Scientist: The target is a STAS-like domain-containing protein from Levilactobacillus.

Target sequence: MTTINVKDVSEGDVLSPFGGKALGDRILKENENFPVTLDFKDSGSHTSLFFNAMFSVLKGIDDSSIINDIKLINETDLDVDTYRRSRDTFLDKKESTDSHDKL

Starting minibinder: SAEKRRKAAEERALLNMAAAAFEEIMAEVKRRPDLRNPAKLRRLIRRIVRKQFRKFKRRFPKQLARADMDAVVDDISRRHTRAVRKWFAQ

Structure prediction before any mutation:
Amino acid sequence: MTTINVKDVSEGDVLSPFGGKALGDRILKENENFPVTLDFKDSGSHTSLFFNAMFSVLKGIDDSSIINDIKLINETDLDVDTYRRSRDTFLDKKESTDSHDKL
Amino acid sequence: SAEKRRKAAEERALLNMAAAAFEEIMAEVKRRPDLRNPAKLRRLIRRIVRKQFRKFKRRFPKQLARADMDAVVDDISRRHTRAVRKWFAQ
């Protein structure tokens, strides 16, 4: 188990996808140290671009159950909703792609 | 409470406006190589952020005085400029 400081990793870039990408890259590095906790202390609220980019980086993980073992602490109420919507969109898109996986 | 829900809706709308602005900015940055020029980049970003902010103001007309409007636009524009410069550097 490992705890990632979101503000440090994103360098305070909460509005653009690049902070989210940095966070996703960091989560990948901890794939073997499962589960991962994201600590949002002092990071404020984040956009859908942030979380969509984070999940886009995690697209390469074969085992999507890892997505459900990412835990959040100190997140804002808005982050809860934004994160959930981005995660659900990502998982729904992955399932839809698997259903249409034809040559 | 009603005030708490209204403030949450306002904050969400600001985040959505900032995200929409960033998407439009990146579409232009990818199309126009001259936007590596810092002055041109800042002008474009401020124009797009202001345009998107007018949509927010129509939804929340009572929330911001004109001075507060300029401060919000400036803050978001500065943050997006920093993000685009990071993208150029990678």

Colleague: Every structure and binding effect here is computed, not measured.

Scientist: The first candidate makes two replacements, E11V and A19G, in the binder's first helix. E11 hydrogen-bonds to the target's S45 and rests against its L78, while A19 sits against its T47 and L49. Would this variant outcompete the starting design?

Colleague: No, it is predicted to lose badly, with no reliable bound structure. Valine cannot form that hydrogen bond, and glycine removes a packing surface and tends to destabilize helices. Either could be responsible.

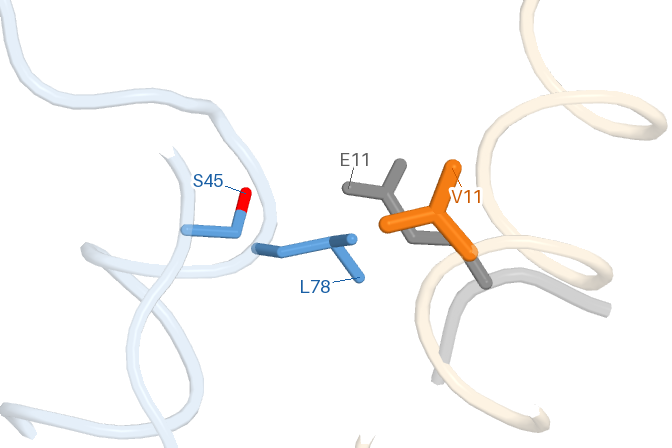
E11V beside the target's S45 and L78, with the old side chain gray, the new one orange and target residues blue. Throughout, dashed lines are the polar contacts of just the one model drawn; the text follows the consensus of the predictions, so the two can differ.

Scientist: Next come A19F and F22M. The binder's F22 lies across the target's S16, P17, F18 and L49, and shares L49 with A19. If the binder carried both, would binding get stronger?

Colleague: No, it is expected to weaken sharply, and again no dependable complex emerges. Phenylalanine may be too big for alanine's space, while methionine gives up a flat ring on a largely hydrophobic patch. The two effects can't be separated.

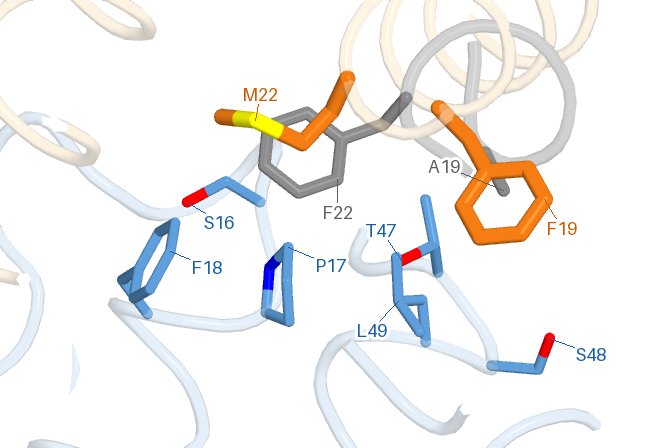
F22M and A19F with the target's S16, P17, F18, T47, S48 and L49.

Scientist: Would E11R with A18V tighten or loosen the grip? E11 meets the target's S45 and L78, and A18, also in the first helix, touches the target's L15.

Colleague: Loosen it greatly, the predictions say, leaving the binder's placement uncertain. Arginine reverses the charge, and valine's branched side chain is bulkier than alanine's and less comfortable in a helix. Either might disturb the fit.

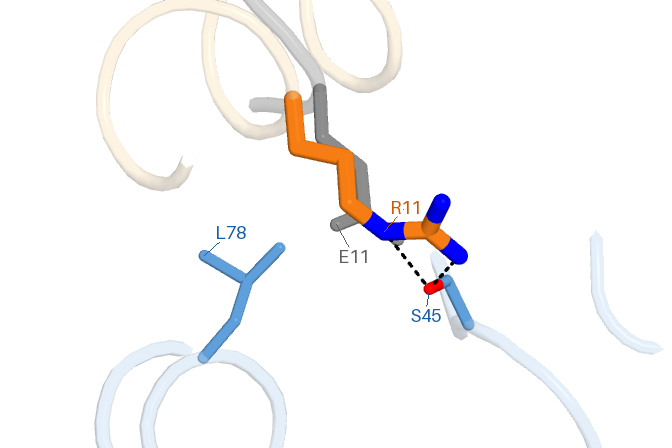
E11R beside the target's S45 and L78.

Scientist: R79, in the binder's third helix, leans on the target's L15. Does the binder bind better with R79Q?

Colleague: No, much worse in the prediction. Glutamine still touches that leucine, but the binder's F22 loses contact with the target's F18. That suggests a shift in how this design sits, though the local contact doesn't explain it.

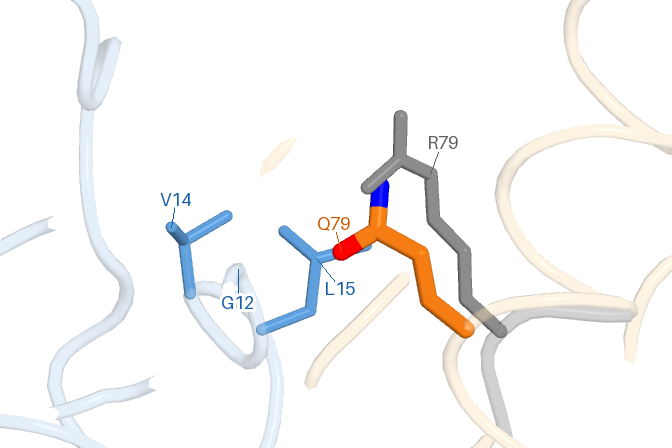
R79Q near the target's G12, V14 and L15.

Scientist: Its neighbour H80 also touches the target's L15. Would H80F outcompete the working design, still the starting sequence?

Colleague: No, it is predicted to lose. Phenylalanine keeps the leucine contact, but the binder's A19 comes away from the target's T47. A greasier ring might seem to suit leucine, yet its extra bulk may nudge the binder out of place.

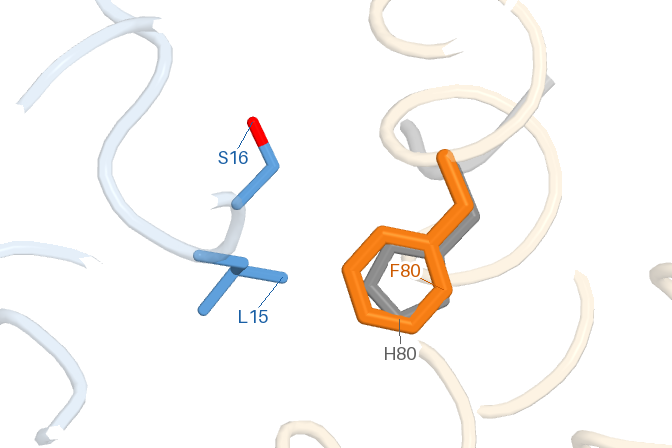
H80F beside the target's L15 and S16.

Scientist: In the first helix, A18 touches the target's L15 and E23 its L49. With A18G and E23D, would binding get stronger?

Colleague: No, computed binding weakens a great deal, and there is no trustworthy structure to inspect. Both replacements shorten a contacting side chain and favor helices less, so packing, helix stability or both may suffer.

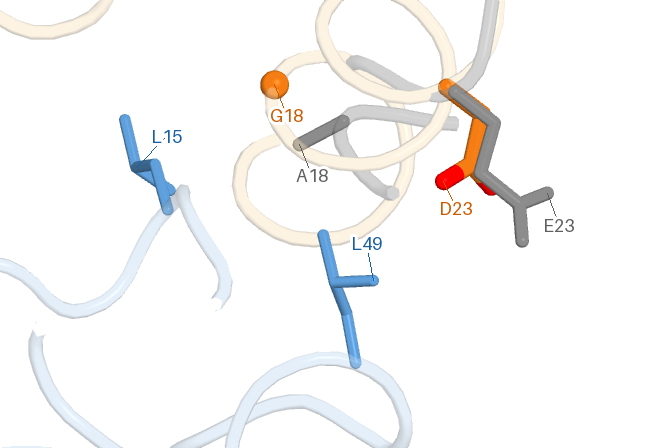
A18G and E23D with the target's L15 and L49.

Scientist: The next candidate pairs R12S with F22V. The binder's R12 rests on the target's L78 and forms a salt bridge with its D81, though near its positive R85. F22 covers the target's S16, P17, F18 and L49. Tighter or looser?

Colleague: Looser, as modelled. Serine keeps L78 and escapes the like charge, but loses the salt bridge. Valine reaches only S16 and L49. Elsewhere, the binder's L15 picks up the target's S45 and its V84 the target's F18, while its A18 and H80 leave the target's L15. The lost ring and salt bridge are both plausible causes.

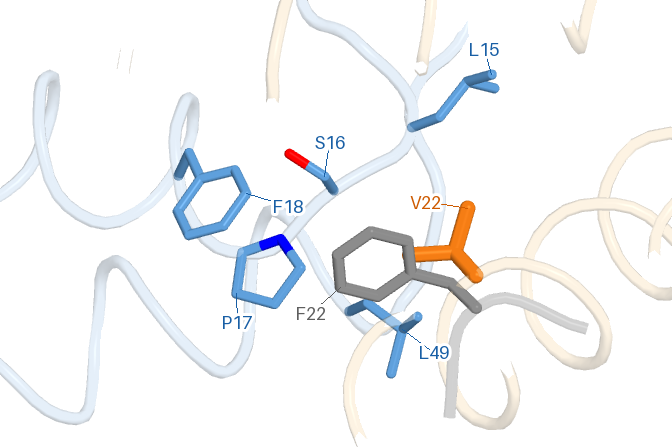
F22V with the target's L15, S16, P17, F18 and L49.

Scientist: Does the binder bind better with A19M alone, changing the alanine against the target's T47 and L49?

Colleague: No, it is predicted to be far worse, with no credible docked arrangement. This time position 19 alone accounts for it. The helix probably lies too close to the target there to admit a long side chain, even a flexible, hydrophobic one.

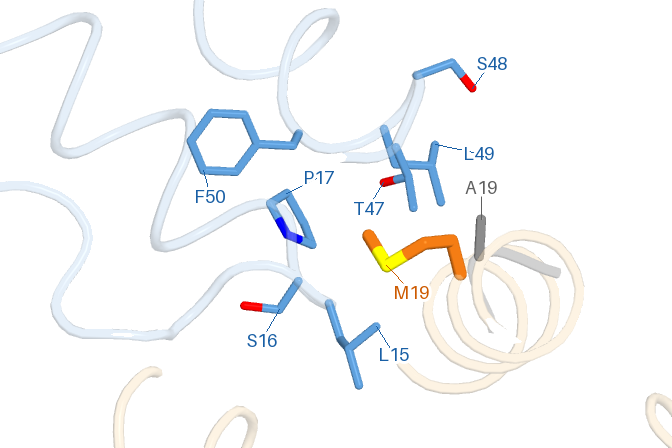
A19M amid the target's L15, S16, P17, T47, S48, L49 and F50.

Scientist: Now A8E and N16D, both in the first helix. A8 only grazes the target's L78, and N16 has no lasting contact. Would this variant outcompete the working design?

Colleague: Yes, it is predicted to win, and it becomes the working design. D16 makes no lasting contact either, and E8 lies near the target's D77, a like charge. However, the binder's K4 gains a salt bridge to D77. E8, one helical turn from K4, might help position that lysine, but neither replacement can take sole credit.

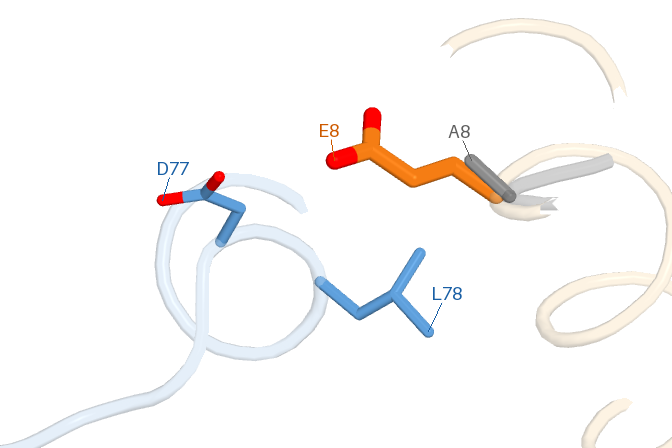
A8E beside the target's D77 and L78.

Scientist: If that design also carried A71D and R79Q in the third helix, would binding get stronger? A71 has no regular target contact, and R79 leans on the target's L15.

Colleague: No, it is expected to weaken markedly. D71 makes no regular contact, and Q79 keeps the leucine. The binder's L15 gains the target's S45 and its K86 the target's F18, but A19 loses the target's T47 and F22 the target's F18. That last loss echoes the earlier R79Q candidate, although A71D may contribute too.

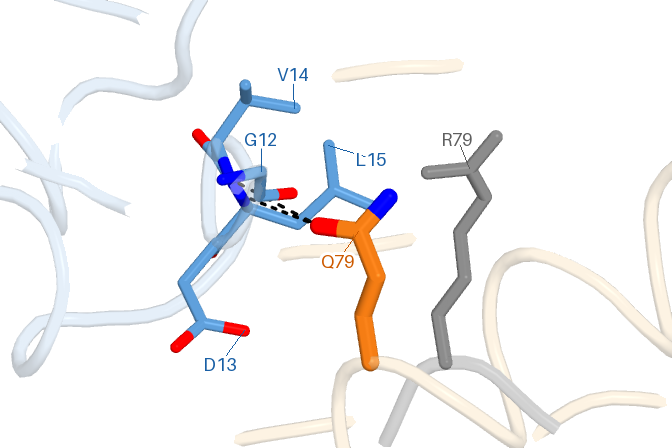
R79Q near the target's G12, D13, V14 and L15.

Scientist: A13, in the binder's first helix, makes no sustained contact with the target. Would A13V tighten or loosen the grip?

Colleague: Tighten it, by the prediction, so it joins A8E and N16D in the working design. Valine makes no sustained contact either, so the interface doesn't explain the gain. An effect on the binder's own packing is only a guess.

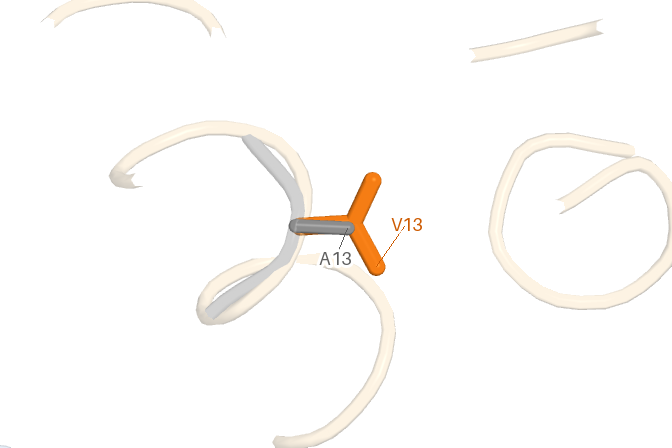
A13V, with no target residue close enough to be drawn.

Scientist: R47, in the binder's second helix, is also off the interface. Does the binder bind better with R47K?

Colleague: No, predicted binding is about the same, so arginine stays. Lysine keeps the positive charge and likewise stays off the target, which probably leaves little to change.

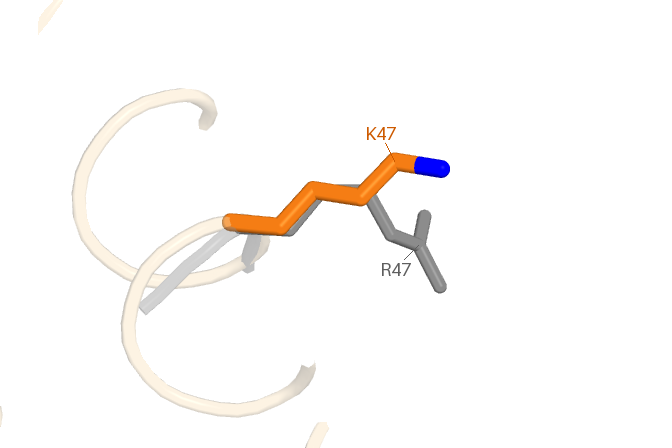
R47K, with no target residue near enough to show.

Scientist: Would R47K together with N37D, in a binder loop, outcompete the working design? Neither original residue holds on to the target.

Colleague: Plausibly not; they look evenly matched in the predictions. Neither new residue engages the target, and aspartate has nearly asparagine's shape, so the added charge seems tolerated. Neither is kept.

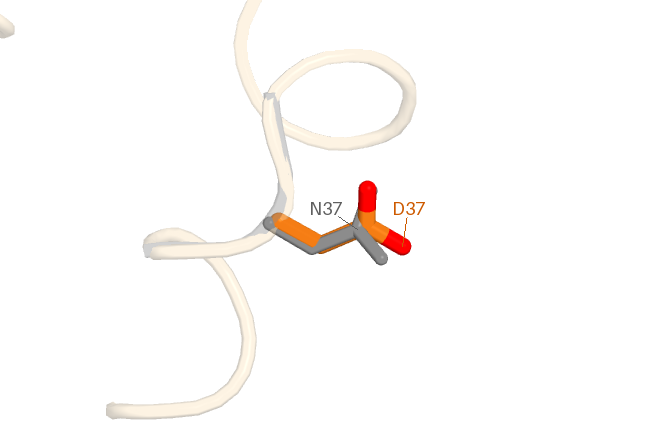
N37D, with no target residue within drawing range.

Scientist: R79 still rests on the target's L15. If the working design, now with V13, carried R79Q, would binding get stronger?

Colleague: No, computed binding stays about the same, and R79 remains. Glutamine touches the leucine, and this time the binder's F22 keeps the target's F18. So arginine isn't essential here. The cost of replacing it seems to depend on the rest of the binder, and V13 may make the arrangement more forgiving.

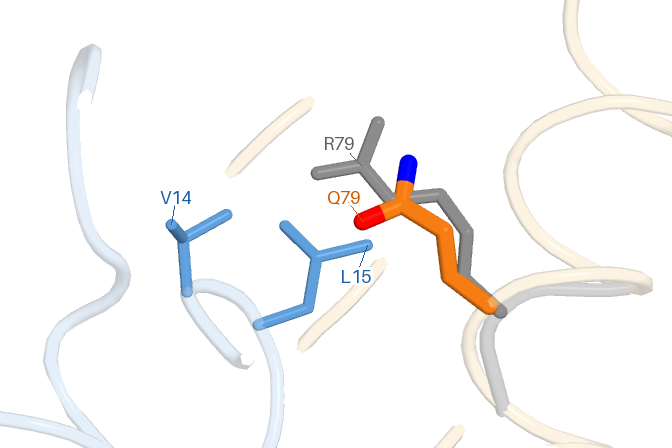
R79Q beside the target's V14 and L15.

Scientist: And R47K with R79Q, one arginine off the interface and the other on the target's L15? Would the grip tighten or loosen?

Colleague: Neither, going by the prediction, so the working design stands. K47 stays off the target and Q79 keeps the leucine contact, consistent with each being neutral alone in this design.

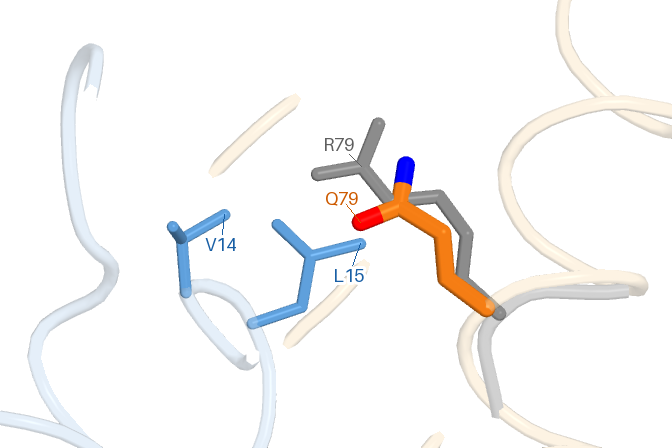
R79Q, here paired with R47K, next to the target's V14 and L15.

Scientist: R31, in the binder's first helix, has no persistent target contact. Does the binder bind better with R31K?

Colleague: No, about the same as modelled, and it isn't adopted. Lysine preserves the charge and gains no contact, so the target probably cannot tell them apart.

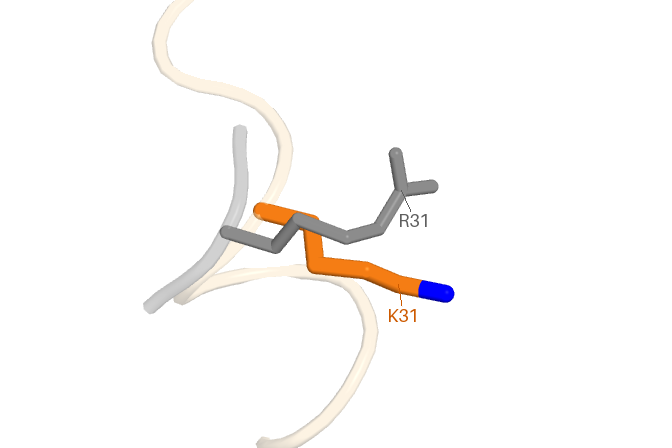
R31K, with no target residue close enough to appear.

Scientist: In the working design, A18 touches the target's L15 and A19 its L49. Would A18R with A19V outcompete it?

Colleague: No, it is predicted to lose heavily, without a reliable bound structure. Both replacements add bulk where the helix seems to lie close against the target. Crowding would fit the A19M result, though either could be at fault.

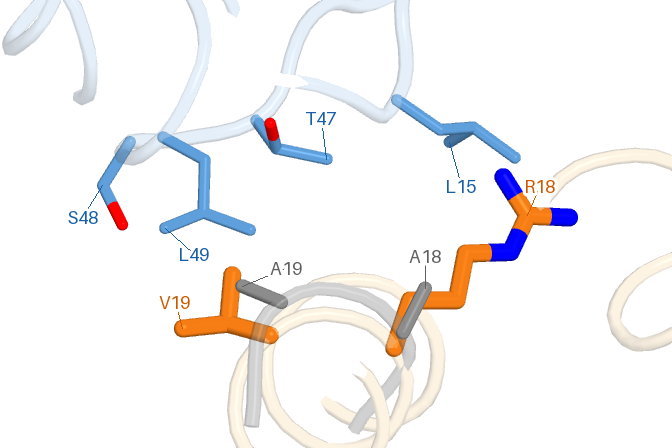
A19V and A18R with the target's L15, T47, S48 and L49.

Scientist: The binder's F22 still spans the target's S16, P17, F18 and L49. With F22W, would binding get stronger?

Colleague: No, it is expected to stay about the same, so phenylalanine remains. Tryptophan touches the same residues. The patch apparently accepts a larger aromatic ring without rewarding it.

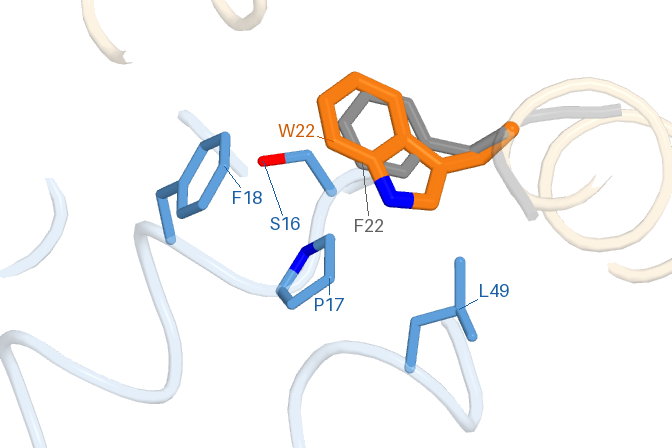
F22W against the target's S16, P17, F18 and L49.

Scientist: Which design comes out best overall?

Colleague: The one carrying A8E, A13V and N16D. It is predicted to bind far better than the starting design, with a confidently modelled interface.

Final sequence: SAEKRRKEAEERVLLDMAAAAFEEIMAEVKRRPDLRNPAKLRRLIRRIVRKQFRKFKRRFPKQLARADMDAVVDDISRRHTRAVRKWFAQ

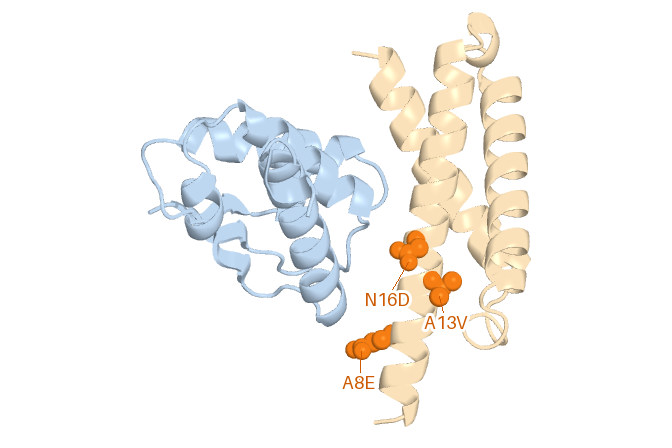
The whole final complex, with the target pale blue, the binder pale orange and side chains that differ from the start as orange spheres.

Scientist: So what does this target want from a binder?

Colleague: The predictions favor covering its hydrophobic L15, P17, F18 and L49 with the binder's first and third helices. Binder position 22 suits an aromatic ring, phenylalanine or tryptophan, with M26, A83 and W87 also meeting the target's F18 and E23 meeting its L49. Alanine is favored at 18 and 19: every candidate that enlarges or shrinks either fares far worse, though only A19M is tested alone. The binder's H80 and R79 flank the target's L15, with histidine preferred to phenylalanine and arginine the safer choice over glutamine.

Around that core, the binder's E11 and R12 rest on the target's L78, and its L15 on the target's S45 and T47. Two binder lysines form salt bridges, K4 with the target's D77 and K86 with the target's E11. The predictions favor keeping these, along with E8 and D16 as a pair and V13, whose benefit is unexplained. Conservative swaps away from the interface offer little. The things to avoid are bulk at 19 and, less certainly, changing A18 or the binder's E11, or giving up the ring at 22.